Changing an antibody Fv against an Alcanivorax tetratricopeptide repeat domain protein

Target, a tetratricopeptide repeat domain protein from Alcanivorax: MSADDLGHIATLVRAAKRFPSHRRCLLGRALRIAQQALSCNAENHLAIRWLGVIWWQLGERRRGRALLYAAEVKALRGVS

Starting antibody Fv: VH: QVQLQQSGPGLVKPSGTLSLTCAVSGASITSGDDWSWVRQSPGRGLEWIGGIDYDGNTDYSPSLKSRVTMSVDQPKNQFSLHLTSVTAADTAVYYCARERYSLLYWGQGTLVTVSS VL: DIQLTQSPSSLSVSVGDRVTITCRASQADSIILAWYQQKPGKAPKLLLYAASILDSGVPSRFSGSGSGTDFTLTISSLQPEDFATYYCQHLYNLIFFGGGTKVEIK

Here is the predicted structure of the unmutated complex.
């Protein structure tokens, strides 16, 4: 996932906090960027981490926790 | 080492209530894991019934939601399943499971037969 | 609406064969996919999680991969103890299982 994609996701997530009326739309856009990065590389732990954050904020806390854990484990393996 | 020990009757009459208990050893039931029930029959494969988190919040399968109750007994370090109004379609092997980040670590299973 | 389609539903194979089992999720963000092995009369046992990470104590002949909606479990050289039924599991907000793949002796 490129630095531009990371920055775009972060901006959208921050905007979702600031603009509650657009929260679902902004988080949905951030989700699609992270999903696309993951479809290009299934081991992209940064994309998985963002999916975890976004799903947690969308109220799917079980999924969010599972994704954050998977991202942590893959990050350790990816560094090696 | 976490171990799961299931208990409960293996035979339930139609229209009755299926009740199973899972005793947890090697970890506290409040340790941050979730606790799940899954059933399996030859015709239906594996079917997640529901789960309970460390705060006592429950999630149930939509197809069973109206008949399912789960609970935690913290002093006994146990969690339980109750399924009401059972029919022959509820005959299955019932598993309790430790759910860590949605990954399941299963107990031994209990065959429950619904029959007159 | 979440569906997991496993294929094939059964395989007839010999010791030493390379075995590939697939699981297709109905939605594209399916990274939290796990694989379970179940032998007759036994509870399912976790093999892999997060598509590719082996659980502790699982032999290295097991591997997993996947992207988007398509995931595979591979056994590089089948051993006698690997004859079993294999299930994929996906987590969205709830837990979903595939229909299973029975691996049996030819």
């Amino acid at each position: 996932m490129s630095a531009d994609d990371l920055g775009h996701i972060a901006t959208l997530v921050r905007a979702a906090k600031r603009f509650p009326s657009h929260r679902r739309c902004l988080l949905g856009r951030a989700l699609r960027i992270a999903q696309q990065a993951l479809s290009c590389n299934a081991e992209n732990h940064l994309a998985i981490r963002w999916l975890g954050v976004i799903w947690w904020q969308l109220g799917e806390r079980r999924r969010g926790r599972a994704l954050l854990y998977a991202a942590e484990v893959k990050a350790l393996r990816g560094v090696s | 080492q976490v171990q799961l020990q299931q208990s409960g009757p293996g035979l339930v009459k139609p229209s009755g209530t299926l009740s199973l208990t899972c005793a947890v050893s090697g970890a506290s039931i409040t340790s941050g894991d979730d606790w799940s029930w899954v059933r399996q029959s030859p015709g239906r494969g594996l079917e997640w019934i529901g789960g309970i988190d460390y705060d006592g919040n429950t999630d149930y399968s939509p197809s069973l939601k109206s008949r399912v109750t789960m609970s935690v007994d913290q002093p006994k370090n146990q969690f339980s399943l109750h399924l009401t109004s059972v029919t022959a379609a509820d005959t299955a092997v019932y598993y309790c499971a430790r759910e860590r980040y949605s990954l399941l670590y299963w107990g031994q299973g209990t065959l429950v037969t619904v029959s007159s | 609406d979440i569906q997991l389609t496993q294929s094939p539903s059964s395989l007839s194979v010999s010791v030493g064969d390379r075995v590939t089992i697939t699981c297709r999720a109905s939605q594209a963000d399916s990274i939290i996919l796990a694989w379970y092995q179940q032998k007759p009369g036994k509870a399912p046992k976790l093999l892999l999680y997060a598509a590719s990470i082996l659980d502790s104590g699982v032999p290295s002949r097991f591997s997993g991969s996947g992207s988007g909606t398509d995931f595979t479990l591979t056994i590089s050289s089948l051993q006698p103890e690997d004859f079993a039924t294999y299930y994929c599991q996906h987590l969205y907000n709830l837990i979903f299982f595939g229909g299973g793949t029975k691996v049996e002796i030819k």

The target site is mostly helical. It combines an arginine cluster (R61, R62, R63, R65), a largely nonpolar surface (L38, I48, A66, L67, Y69, A70, V73) and a charged patch (E43, K74, R77). Antibody residues are labelled heavy or light, and unlabelled residues belong to the target. Numbering is sequential along each chain.

All structures and outcomes here are computed, and none is measured. Each variant is made from and compared with the template, the best design so far.

Q: Heavy Y101, in CDR-H3, rests against target R65 and Y69. Is predicted binding impaired by heavy Y101G?

A: Yes, it is impaired, and the change is dropped. Glycine only grazes R65, A66 and Y69. Heavy L103 now meets Y69, while light L91 loses R62. Removing the side chain probably leaves the target helix poorly covered.

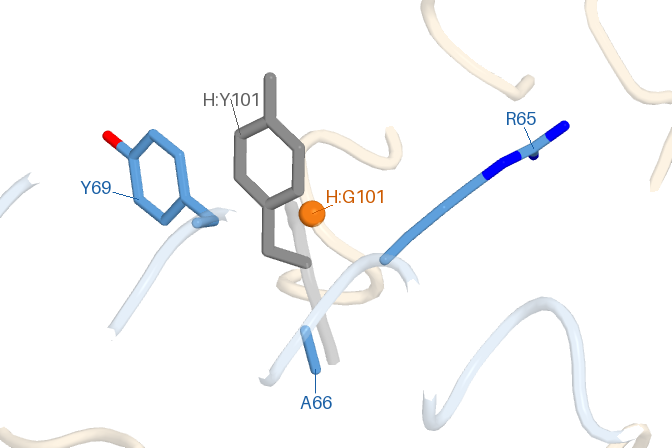
Heavy Y101G, with the old side chain gray, the new residue orange, and target R65, A66 and Y69 blue. Here and below, any dashes link polar atoms that lie close in one sampled model; the description keeps to bonds found in a majority of the models.

Q: Light L54, in CDR-L2, has no stable target contact. After light L54Y, does predicted binding go down?

A: Yes, it goes down, so leucine stays. Tyrosine finds no lasting partner either. The light S52 backbone gains a hydrogen bond to R77 and light L91 loses R62, but these shifts do not clearly explain the result.

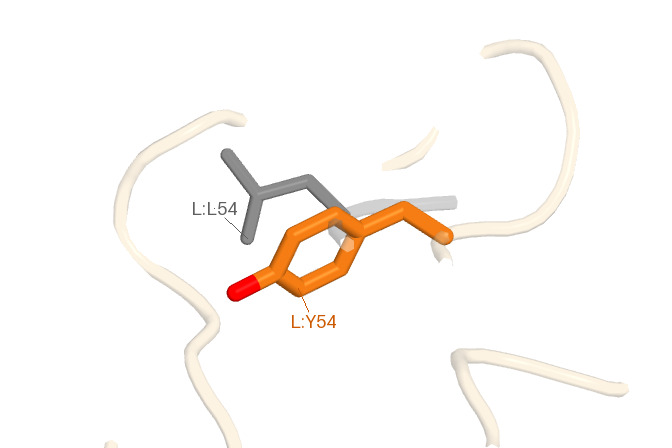
Light L54Y, with no target residue near enough to draw.

Q: Consider light I31T, in CDR-L1, where isoleucine lies against target L38 and I48. Does it raise, lower or preserve predicted binding?

A: It roughly preserves it, and the template stands. Threonine keeps L38 but loses I48, suggesting that a smaller branched side chain covers enough of this nonpolar patch.

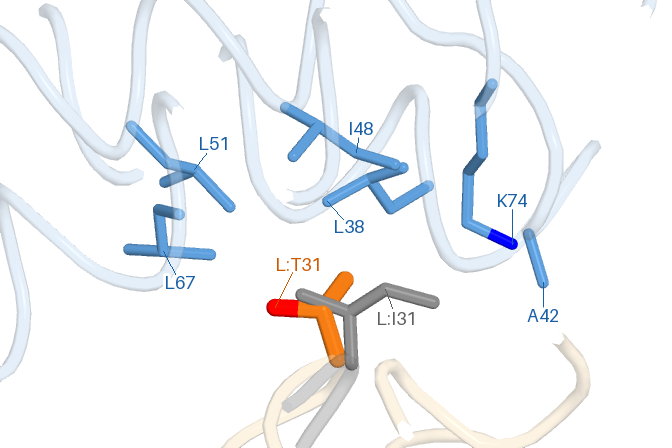
Light I31T among target residues including L38, I48 and L67.

Q: Heavy Y54, in CDR-H2, makes no consistent target contact. Does heavy Y54P impair modelled binding?

A: No, it is about the same, and the template is kept. Proline also stays off the target, while heavy D59 gains a salt bridge to R61. The tyrosine ring apparently contributes little.

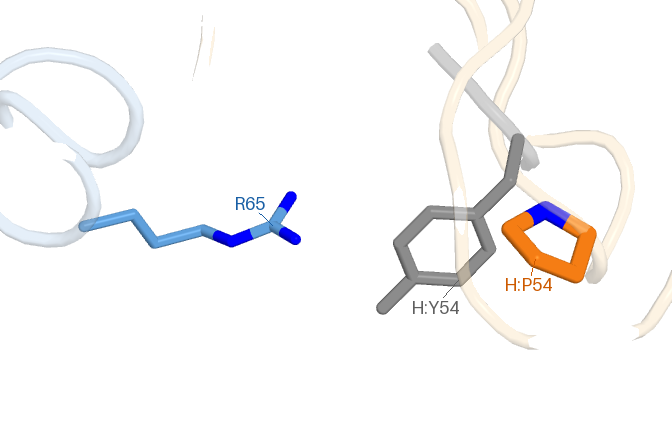
Heavy Y54P with target R65.

Q: Heavy D34, in CDR-H1, forms a salt bridge with target R65. Is binding expected to fall after heavy D34Q?

A: Yes, it is expected to fall, so aspartate stays. Glutamine trades the bridge for a hydrogen bond to R62. A neutral amide is probably a poorer partner than a carboxylate for these positive arginines.

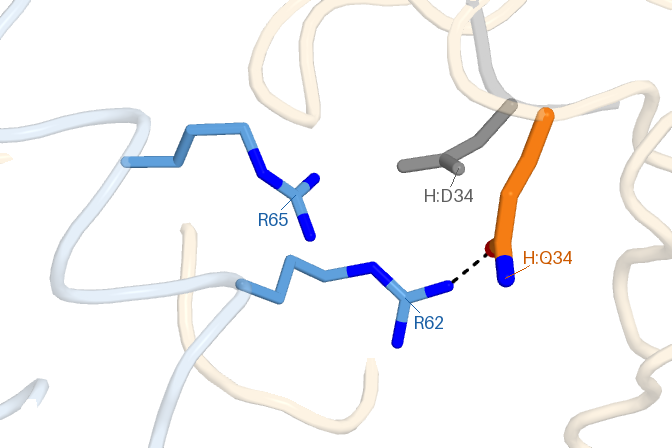
Heavy D34Q with target R62 and R65.

Q: Consider light I32F, in CDR-L1, where isoleucine nestles against target R63, A66 and L67. Is predicted binding raised, lowered or preserved?

A: It is lowered, and the change is dropped. Phenylalanine retains A66 and L67 but loses R63. Both side chains are hydrophobic, so the flat, bulkier ring probably has a less suitable shape.

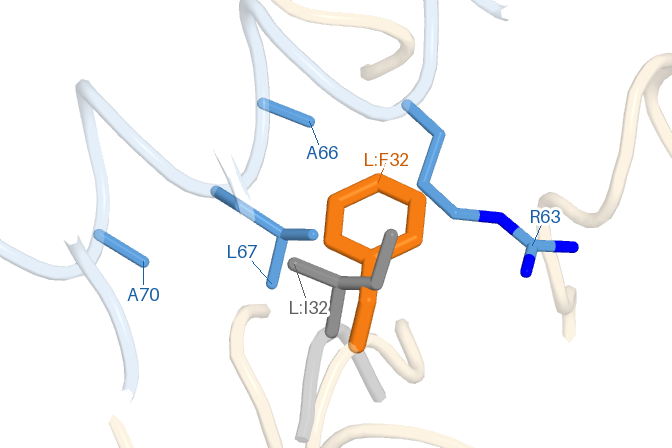
Light I32F with target R63, A66, L67 and A70.

Q: Heavy G51, in CDR-H2, only brushes target R62. Is computed binding impaired by heavy G51D?

A: Yes, it is impaired, and glycine stays. Aspartate gains a salt bridge to R62, so the contacts do not explain the loss. Heavy D59 and heavy E99 already pair with that arginine, and another acid may bring crowding or repulsion.

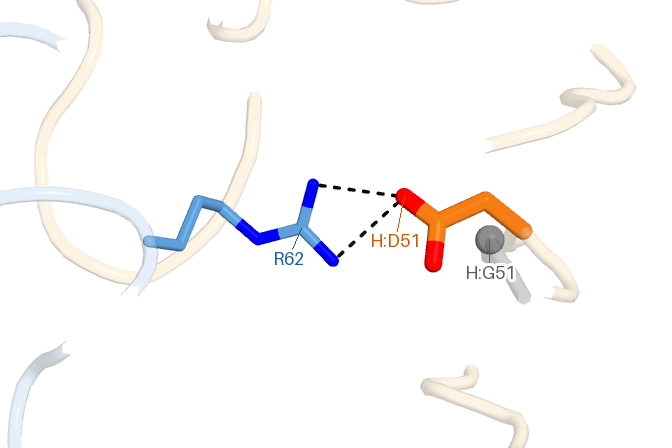
Heavy G51D with target R62.

Q: Light S52, in CDR-L2, hydrogen-bonds to target E43 and K74. After light S52N, does predicted binding go down?

A: No, it goes up, and this variant becomes the template. Asparagine keeps both partners and adds a hydrogen bond to R77. Its amide reaches farther than serine's hydroxyl and has separate donor and acceptor groups, which probably suits this patch of mixed charge.

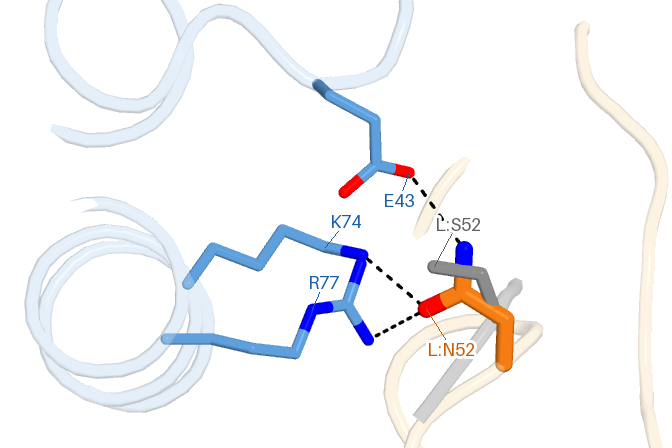
Light S52N with target E43, K74 and R77.

Q: Consider heavy E99Q, in CDR-H3, where glutamate lies along target R62 and forms a salt bridge with it. Does this raise, lower or preserve modelled binding?

A: It lowers it sharply, so glutamate stays. Glutamine hardly contacts R62. Heavy W48 and heavy S102 also lose R62, and light N93 loses E60. Since the size is nearly unchanged, the charge probably holds R62 in place for several neighbours.

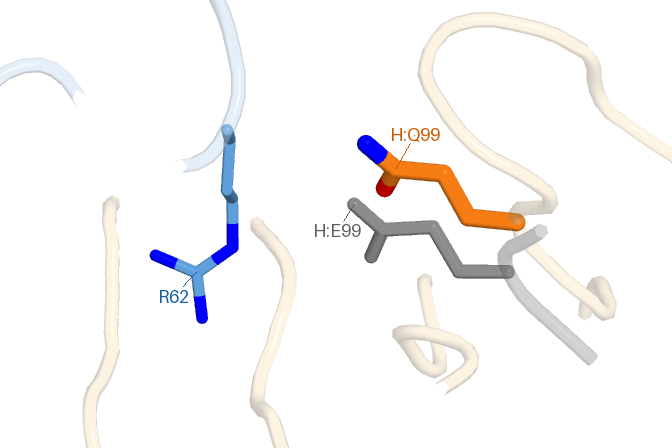
Heavy E99Q with target R62.

Q: Light Y92, in CDR-L3, leans on target R63. Is predicted binding impaired by light Y92N?

A: Not at all; it is enhanced, and the change joins light S52N in the template. Light N92 makes a backbone-to-backbone hydrogen bond with R63. Light N93 gains hydrogen bonds with R62, and light I95 settles against that arginine. Removing the ring may let the loop sit closer to the target.

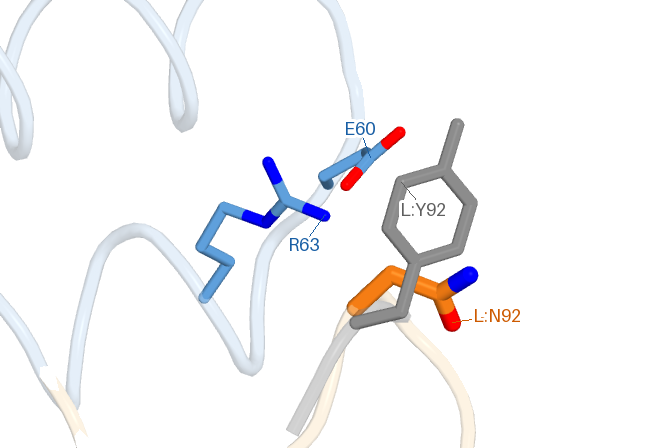
Light Y92N with target E60 and R63.

Q: In this template, heavy Y101 rests on target Y69. Does computed binding drop after heavy Y101R?

A: No, it stays about level, and tyrosine is kept. Arginine still lies against Y69, though light Y49 loses V73. Taken with the glycine variant, this suggests that the position needs reach more than an aromatic ring.

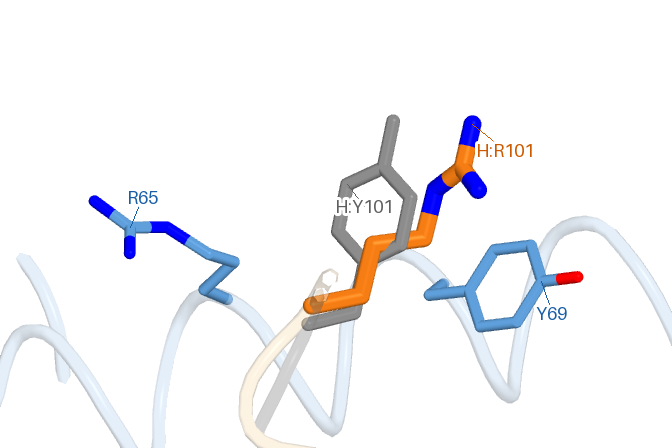
Heavy Y101R with target R65 and Y69.

Q: Consider light N52F, where asparagine now hydrogen-bonds to target E43 and K74. Does it raise, lower or preserve predicted binding?

A: It lowers it greatly, so asparagine stays. Phenylalanine loses both bonds and only skims K74. Light Y49 loses V73, light A50 loses A70, and light N93 loses its bond to the R62 backbone. The ring probably fails to satisfy charged groups that serine and asparagine can both engage.

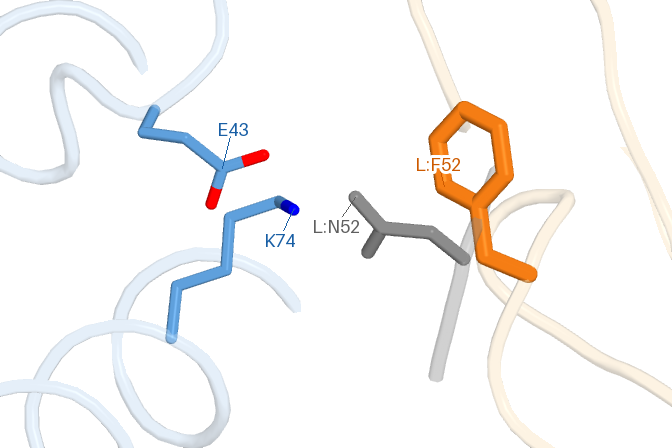
Light N52F with target E43 and K74.

Q: Light I32 still touches target R63, A66 and L67. With light S52N/Y92N in place, is modelled binding impaired by light I32F?

A: Yes, it is impaired again, and isoleucine stays. Phenylalanine keeps only A66. Light I53 gains K74 and light N92 gains E60, while light Y49 loses V73. The same outcome on two templates supports a local mismatch of shape.

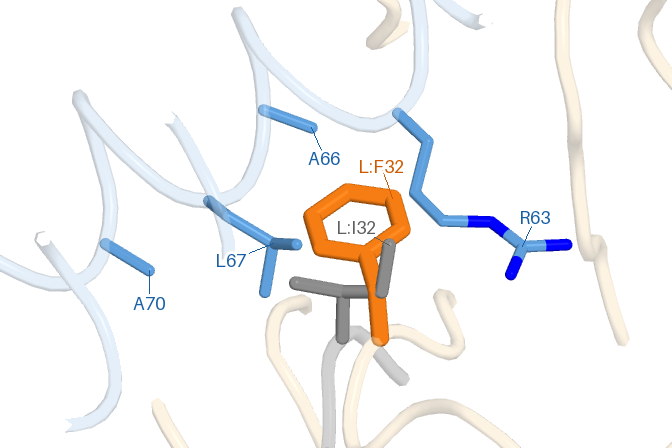
Light I32F beside target R63, A66, L67 and A70.

Q: Light A50, in CDR-L2, sits against target A70, and its backbone hydrogen-bonds to K74. After light A50Y, does predicted binding go down?

A: Yes, it goes down, so alanine stays. Tyrosine keeps both contacts and adds Y69, but light Y49 loses Y69 and V73, and heavy S102 loses its bond to R62. The new ring seems to displace its neighbour.

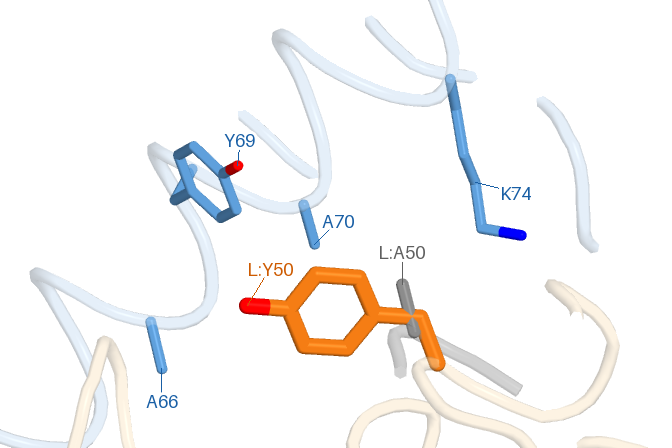
Light A50Y with target A66, Y69, A70 and K74.

Q: Consider heavy S102W, in CDR-H3, where serine hydrogen-bonds to the backbone of target R62. Is computed binding raised, lowered or preserved?

A: It is lowered, and serine stays. Tryptophan exchanges that bond for contact with A66 and Y69. Heavy E99 and the heavy Y101 backbone gain polar links to R65, but light Y49 loses V73 and light A50 loses A70. The added bulk probably disturbs the light chain's fit.

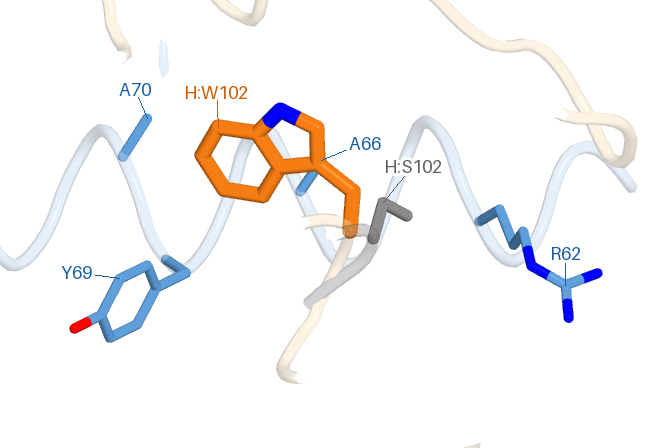
Heavy S102W with target R62, A66, Y69 and A70.

The best design carries light S52N/Y92N. It is predicted to bind far better than the start, with moderate confidence in the modelled interface.

Final antibody Fv: VH: QVQLQQSGPGLVKPSGTLSLTCAVSGASITSGDDWSWVRQSPGRGLEWIGGIDYDGNTDYSPSLKSRVTMSVDQPKNQFSLHLTSVTAADTAVYYCARERYSLLYWGQGTLVTVSS VL: DIQLTQSPSSLSVSVGDRVTITCRASQADSIILAWYQQKPGKAPKLLLYAANILDSGVPSRFSGSGSGTDFTLTISSLQPEDFATYYCQHLNNLIFFGGGTKVEIK

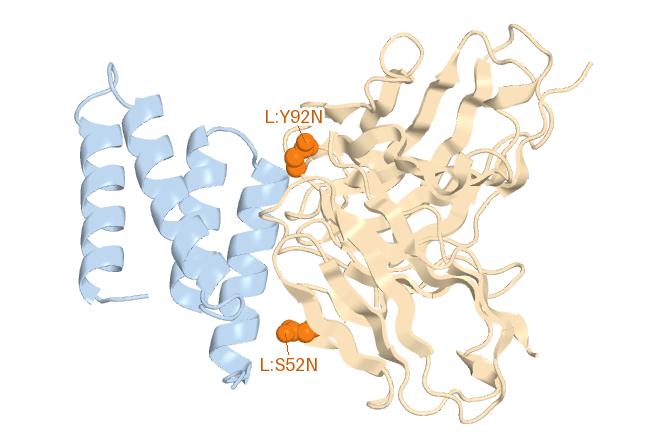
The final complex, with the target pale blue, the antibody pale orange, and side chains that differ from the start as orange spheres.

At the arginine cluster, the predictions favor well-placed acids: heavy E99 against R62 above all, and heavy D34 against R61 and R65. Heavy D59 also pairs there, though no variant tests it. Nearby, they favor glycine over an extra acid at heavy 51, a small hydrogen-bonding serine at heavy 102, and asparagine over tyrosine at light 92, where the loop backbone engages the target.

At E43 and K74, they favor a polar side chain at light 52, with asparagine the best of those tried, even though its bond to R77 does not persist. On the nonpolar surface, they favor branched isoleucine at light 32, small alanine at light 50, and a side chain at heavy 101 long enough to reach Y69. The changes they disfavor include neutralizing the paired acids, removing the side chain at heavy 101, and placing aromatic rings at light 32, 50, 52 or 54 or at heavy 102.